# Mutating a minibinder against a Lupinus Copia-like domain

The surface covered by this binder was a mostly helical stretch of a Lupinus retrotransposon Copia-like N-terminal domain-containing protein, where hydrophobic side chains lay alongside charged ones. The binder had 70 residues, forming two helices joined by a loop.

Target sequence: MANQIVPFDPHSNPFFLSANENPALVLVTPLLNGKNYESWARSIKIALESKNKLDFISRGIPVPPPYEPLHDCWKRSNSMVLSWIQHSIEESIAKSILWMNDASDVWKDLQERFSQFDFFKIAQLIEEFYHLSQGNRDIS

Starting binder: SLRARKQRLKRRVRRSFQKLQRKFRRQKAKVARLARGGAPGIEQWIADFREREARVRALGVKVDAVLAAP

Predicted complex (target, then binder):
């Protein structure tokens, strides 16, 4: 850890990883299944934000060059975030991402596979259309 | 007007469903690549994909009805 005169706590450095962090930690219960993505994802984001690791799933962190000491810190933090996500997912789903090495890619993959937002949005619009067509008069 | 509001809803339905279809086509291509490569856990991914495929198809029927309505 570089103690470089800046009077910031270590939590302002998203690459900082306390020696006490547990890779087997389950961040969220119930575990991700095929039905609970929206609530699960919100809870994961809150947990990662509290650990200053949210950027690892948003692709906002530039990867340090391999020759810099921070590169290894990045890799350890990325691996920790991966492990936390994997332990918060039902086993059958976790098998399908075990081969992936980038937390942001895993996150994008899970969102694409399990988010029901587009389905809910379209269903809501269809419902509004029929409600408007069947008796919602333009009174107001 | 009521007619204008209905047309705006139709356009929003169309655009939102087209976006979902584009996402789904990309997922289909990805599943096919991973299946050819023998990726670990692909069986569960194929099962999840087929469930989503059925949902997209069912939603498409409802979308088509909206777009065809007066």

All structures here were modeled, and the effects on binding are estimates that no experiment has checked. Each mutant was built on the best design up to that point, called the working design, and compared with it. Mutated positions always belong to the binder.

## 1. L2→Y + K10→Q

In the first helix, L2 rested on target L132 and K10 on target F129. The pair of mutations was predicted to be tolerated, with no clear gain, and the starting binder remained the working design. Y2 reached further, adding target S133, N136 and R137 and hydrogen-bonding to S133, while Q10 kept F129. Binder K6 lost target L132, which may have offset the additions.

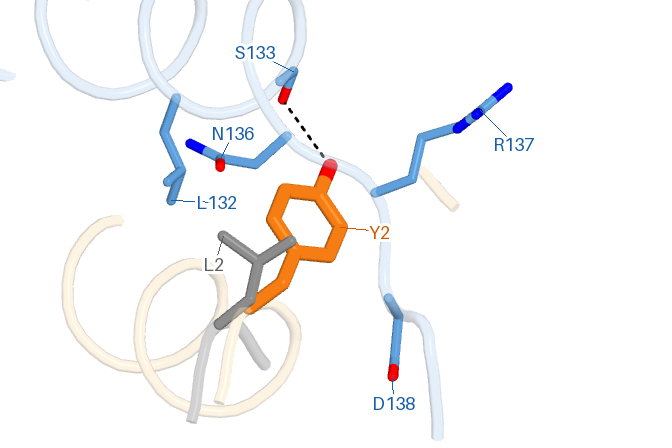
L2→Y near target L132, S133, N136 and R137, with the old side chain gray, the new one orange and target residues blue. These views use one predicted model apiece and draw its polar contacts as dashes; some don't hold up in repeat predictions, and the text doesn't count them.

## 2. W45→R + D48→A

In the second helix, W45 lay against target D109 and R113, while D48 formed a salt bridge with R113 and touched target F114. Computed binding went up, and this mutant became the working design.

R45 formed a salt bridge with D109 and a hydrogen bond to the backbone of target S96, packing against R113 despite their shared charge. A48 had no steady contact, but binder Q44 gained target I93 and a hydrogen bond to R113. Arginine's long, charged side chain plausibly suited this polar spot better than an indole, although the two mutations were not separated.

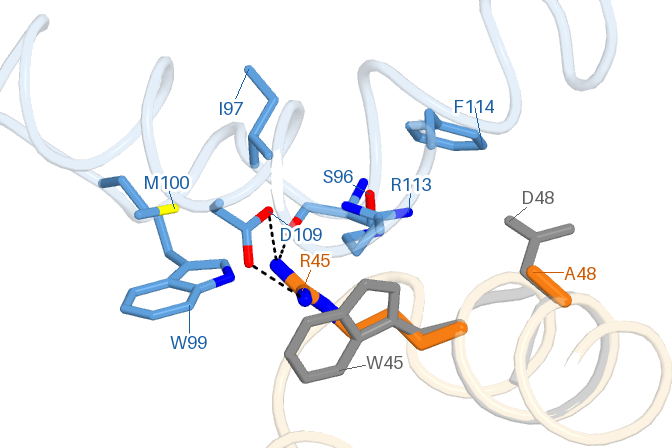
W45→R + D48→A beside target S96, D109, R113 and F114.

## 3. R5→L + K6→R

R5 touched target L132, and K6 touched both L132 and F129. Computed binding held steady, so neither mutation was kept. L5 only grazed L132, while R6 stayed on F129 and hydrogen-bonded to target S133. Close packing on L132 from these positions seemed dispensable.

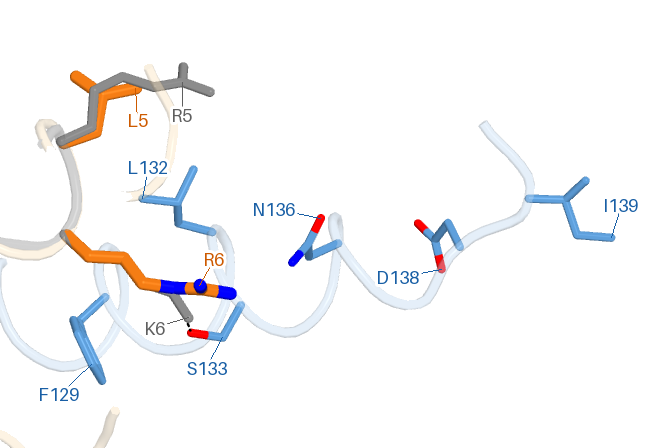
R5→L + K6→R near target F129, L132 and S133.

## 4. L2→Q + L20→M

L2 sat on target L132, and L20 lay against target D118, F119 and I122. The mutant came out level in the prediction and was set aside. Q2 touched L132 and target N136, and binder L9 lost L132. M20 kept leucine's partners, as might be expected of a flexible hydrophobic side chain of similar size.

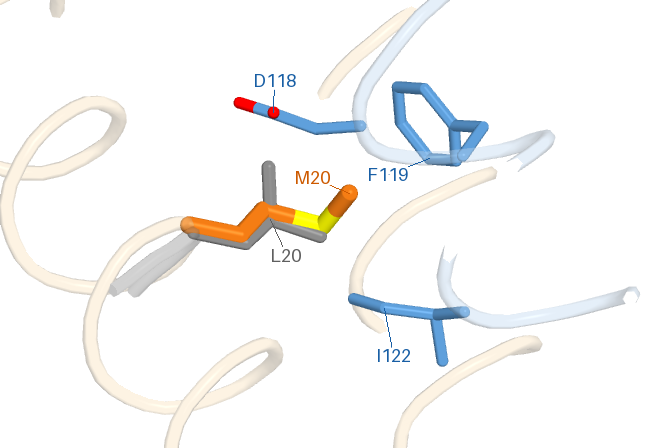
L20→M against target D118, F119 and I122.

## 5. R45→E + E51→K

R45 linked target S96, D109 and R113, whereas E51 had no steady partner. This mutant was a poorer predicted binder and was dropped.

E45 still touched R113 but lost the salt bridge and backbone hydrogen bond, and binder Q44 came away from target S92, I93 and R113. New contacts from binder A39 to target W99 and binder R52 to the target E112 backbone did not compensate. With K51 also off the interface, the loss of arginine was the likelier cause.

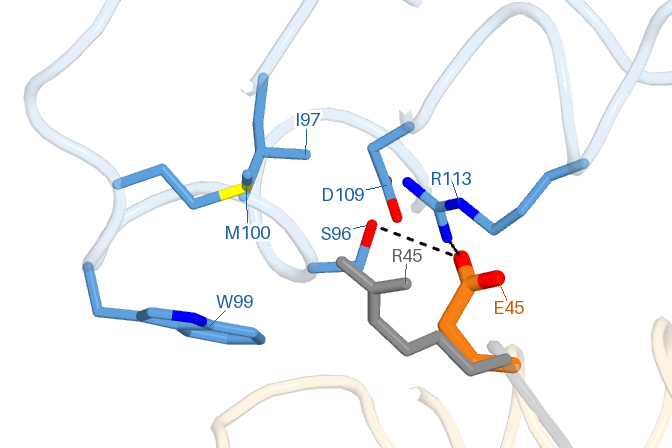
R45→E near target S96, D109 and R113.

## 6. L9→I + P40→A

L9 packed against target E128, F129 and L132, and P40, in the loop, against target W99. The changes were predicted to be tolerated but were not adopted. I9 kept E128 and F129, A40 merely brushed target K95, S96 and W99, and binder V13 lost target I126. The interface apparently had some packing to spare.

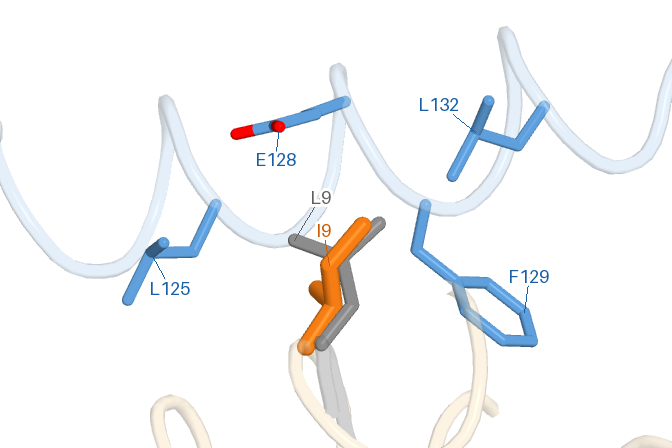
L9→I among target L125, E128, F129 and L132.

## 7. R45→K + K62→Y

R45 paired with target D109 and hydrogen-bonded to the S96 backbone, while K62 scarcely reached target I126. The mutant came out behind in the prediction and was discarded.

K45 kept the salt bridge and touched S96 and R113, but made no backbone hydrogen bond. Binder K30 lost its bridge to D109, and binder L34 and Q44 lost target W99 and S92, respectively. Y62 remained marginal. Positive charge alone therefore seemed insufficient at position 45, perhaps because arginine's guanidinium can engage separate partners more easily than lysine's amine.

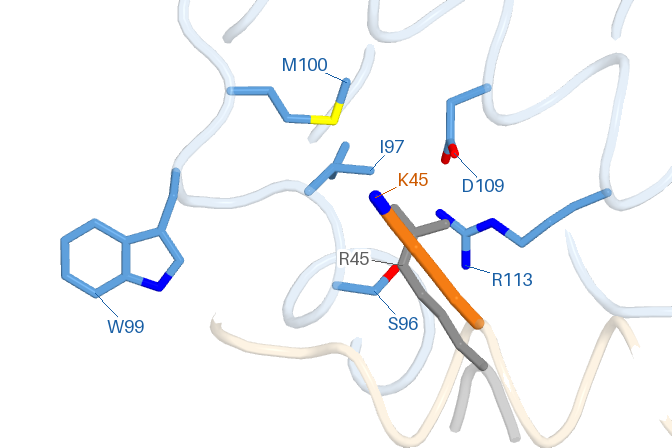
R45→K near target S96, D109 and R113.

## 8. F24→L + A48→E

Neither F24, in the first helix, nor A48, in the second, had a steady target contact. The combination was predicted to be advantageous and became the working design.

E48 formed a salt bridge with target R113 and packed on F114, restoring the contacts of the original aspartate, now alongside R45. Binder Q44 gave up target I93 and R113. Refilling position 48 was the more visible explanation, but L24, though still off the interface, could have acted through the binder's fold.

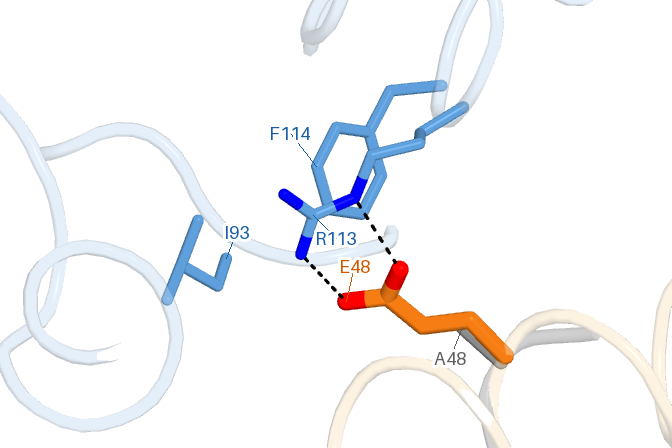
A48→E beside target I93, R113 and F114.

## 9. K6→W + P70→F

K6 lay on target F129 and L132 and hydrogen-bonded to S133, while the terminal P70 skimmed F129. Computed binding stayed about the same, and the working design stood. W6 preserved lysine's contacts and also packed on S133, but F70 found no steady partner. Extra aromatic bulk seemed to offer little at this end.

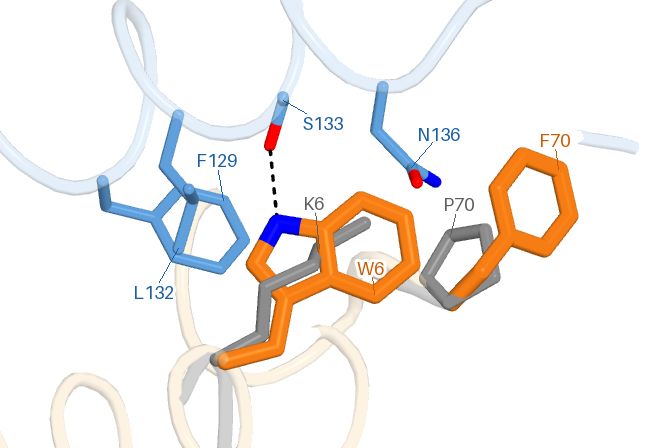
K6→W + P70→F near target F129, L132 and S133.

## 10. L2→M + L59→M

L2 touched target L132 and N136, and L59, in the second helix, sat on target F119 and I122. This was neither a better nor a poorer predicted binder, and it was not kept. Both methionines retained the leucines' partners, consistent with their similar chemistry, although binder K6 lost its hydrogen bond to target S133.

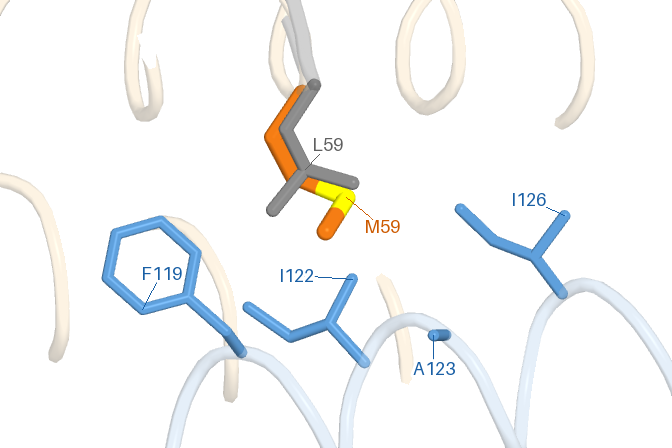
L59→M near target F119, I122 and I126.

## 11. K19→R + Q21→K

Both K19 and Q21 lay in the first helix without steady target contacts. The prediction showed little change, leaving the working design in place. R19 approached the like-charged target K121, K21 found no partner, and binder K6 lost its hydrogen bond to target S133. Neither new side chain added an evident attraction.

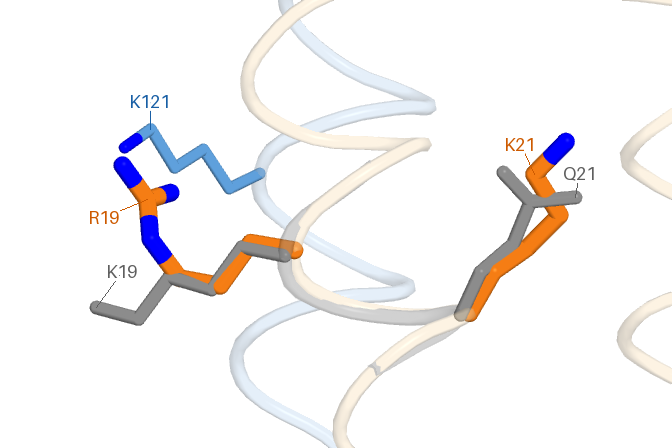
K19→R + Q21→K with target K121.

## 12. E48→V + K62→R

E48 formed a salt bridge with target R113 and touched F114, while K62 was barely in reach of target I126. The mutations were predicted to be tolerated and were not carried forward.

V48 packed on R113 and F114, and R62 settled on I126. Binder Q27 gained a hydrogen bond to the target E112 backbone, while binder R55 lost one to target Q116. Filling the space at position 48 may thus have mattered more than charge, unless the new contacts masked a loss.

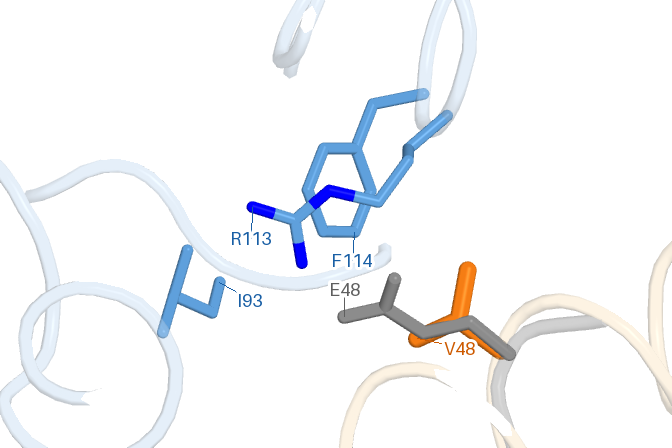
E48→V beside target I93, R113 and F114.

## 13. L20→I + L59→M

L20 and L59 shared target F119 and I122, with L20 also touching D118. The mutant came out even in the prediction, and both leucines were retained. I20 kept the same partners, but M59 touched only I122. Binder V13 gained I122 and binder K19 formed a salt bridge with D118, suggesting that neighbors could absorb small changes in shape.

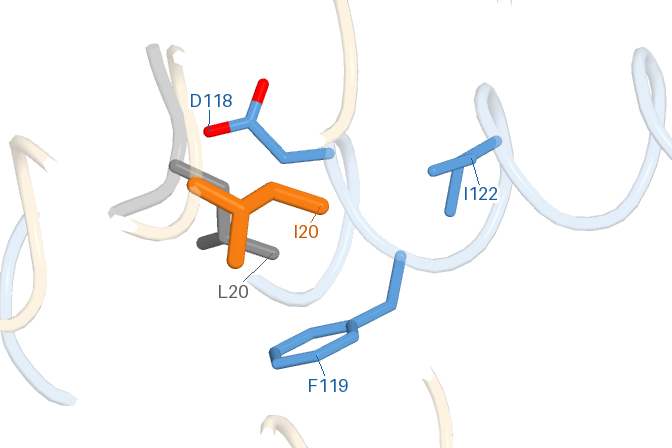
L20→I against target D118, F119 and I122.

## 14. R45→E + V63→I

R45 engaged target S96, D109 and R113, and V63 lightly touched target I122 and I126. Computed binding went down, so the working design was unchanged.

I63 packed on I122, but E45 placed a negative charge near D109 and lacked arginine's polar bonds. Binder K30 lost its salt bridge to target E112, and binder V13 and P40 lost target I126 and W99, respectively. As in mutant 5, glutamate seemed ill-suited to this site.

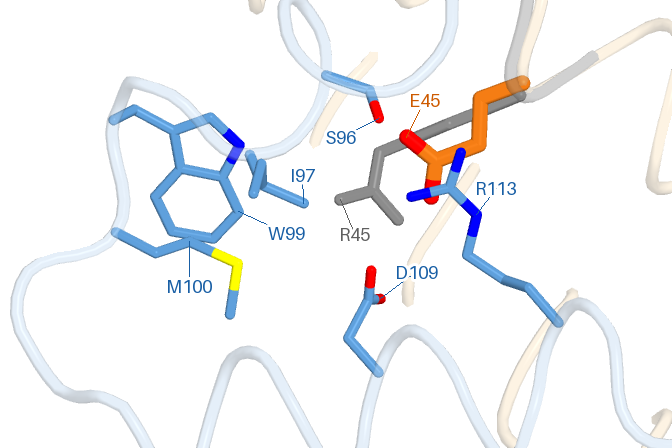
R45→E near target S96, D109 and R113.

## 15. R52→N + V56→T

R52 hydrogen-bonded to the backbone of target R113 and S115 and, like V56, packed on target F119. Computed binding barely moved, and the mutant was set aside. N52 and T56 made only glancing contacts. Binder K19 gained a salt bridge with target D118 and binder Q44 regained target I93, but the contacts did not clearly explain why the losses cost so little.

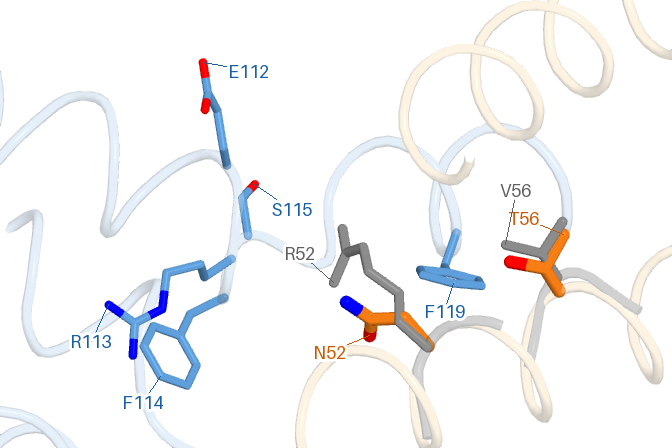
R52→N + V56→T near target R113, S115 and F119.

## 16. V56→F + L59→V

V56 rested on target F119, and L59 on both F119 and I122. The pair was predicted to be tolerated, without displacing the working design. F56 and V59 kept those partners, so the patch seemed to accept a redistribution of hydrophobic bulk. Binder R12 formed a salt bridge with target E128 but also neared the positive target K121.

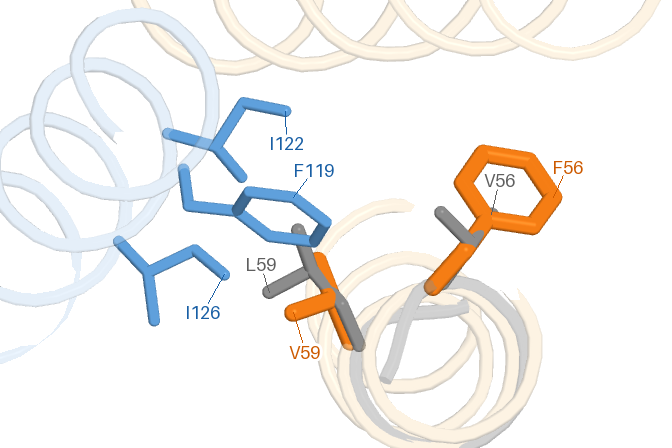
V56→F + L59→V near target F119, I122 and I126.

## 17. K10→V + L59→I

K10 lay against target F129, and L59 against target F119 and I122. The prediction was essentially unchanged, and neither mutation was adopted. Both replacements preserved those contacts, and binder Q44 gained target I93. Since glutamine and valine each stood in for K10, its charge was probably unimportant.

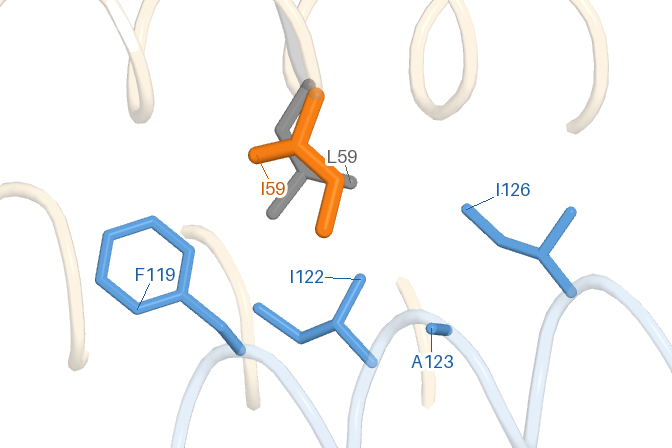
L59→I near target F119, I122 and I126.

## 18. R45→W + V56→F

R45 made polar bonds to target S96 and D109 and packed on R113, while V56 touched target F119. This combination was predicted to be damaging and was not kept.

W45 packed on D109 and R113 without either polar bond, and binder V13 and Q44 lost target I126 and S92, respectively. F56 stayed on F119. Because phenylalanine had been tolerated there in mutant 16, albeit with a different partner mutation, the return to tryptophan was the likelier cause.

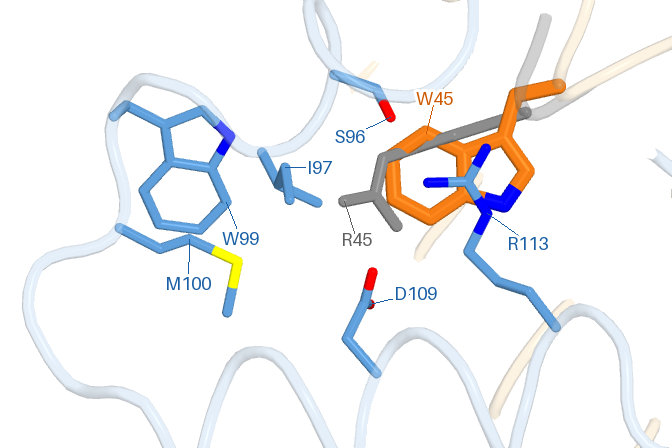
R45→W near target S96, D109 and R113.

## The resulting design

The best design was mutant 8, which differed from the start by F24→L + W45→R + D48→E. It was a far better predicted binder than the starting sequence, and its interface was modeled with confidence.

Final binder: SLRARKQRLKRRVRRSFQKLQRKLRRQKAKVARLARGGAPGIEQRIAEFREREARVRALGVKVDAVLAAP

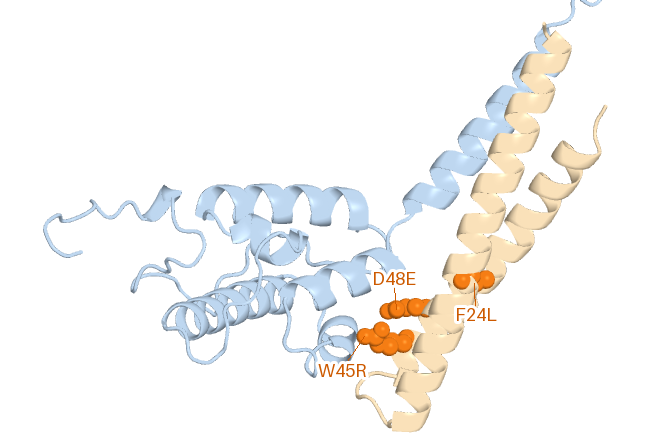
The whole final complex, with the target pale blue, the binder pale orange and side chains that differ from the start as orange spheres.

## What the predictions favored

The clearest preference was for arginine at binder position 45, reaching both target D109 and the S96 backbone. Every mutant that replaced it, whether with glutamate, lysine or tryptophan, came out behind in the prediction, though each carried a second mutation. Position 48 seemed to favor a side chain that reached target R113 and F114. Glutamate did so with a salt bridge, and valine was tolerated.

The rest of the modeled interface rested largely on target F119, I122, L125, I126, F129 and L132, covered by binder L9, V13, F17, L20, V56, L59 and V66, among others. Binder L34 and P40 lay on target W99, while binder K23 paired with target D118 and binder K30 with target D109 and E112. Where tested, the hydrophobic positions accepted similar side chains, and added bulk at positions 2, 6 or 56 brought no clear predicted gain. Overall, the predictions favored keeping this hydrophobic cover, retaining R45, filling position 48 and avoiding an acidic side chain next to target D109.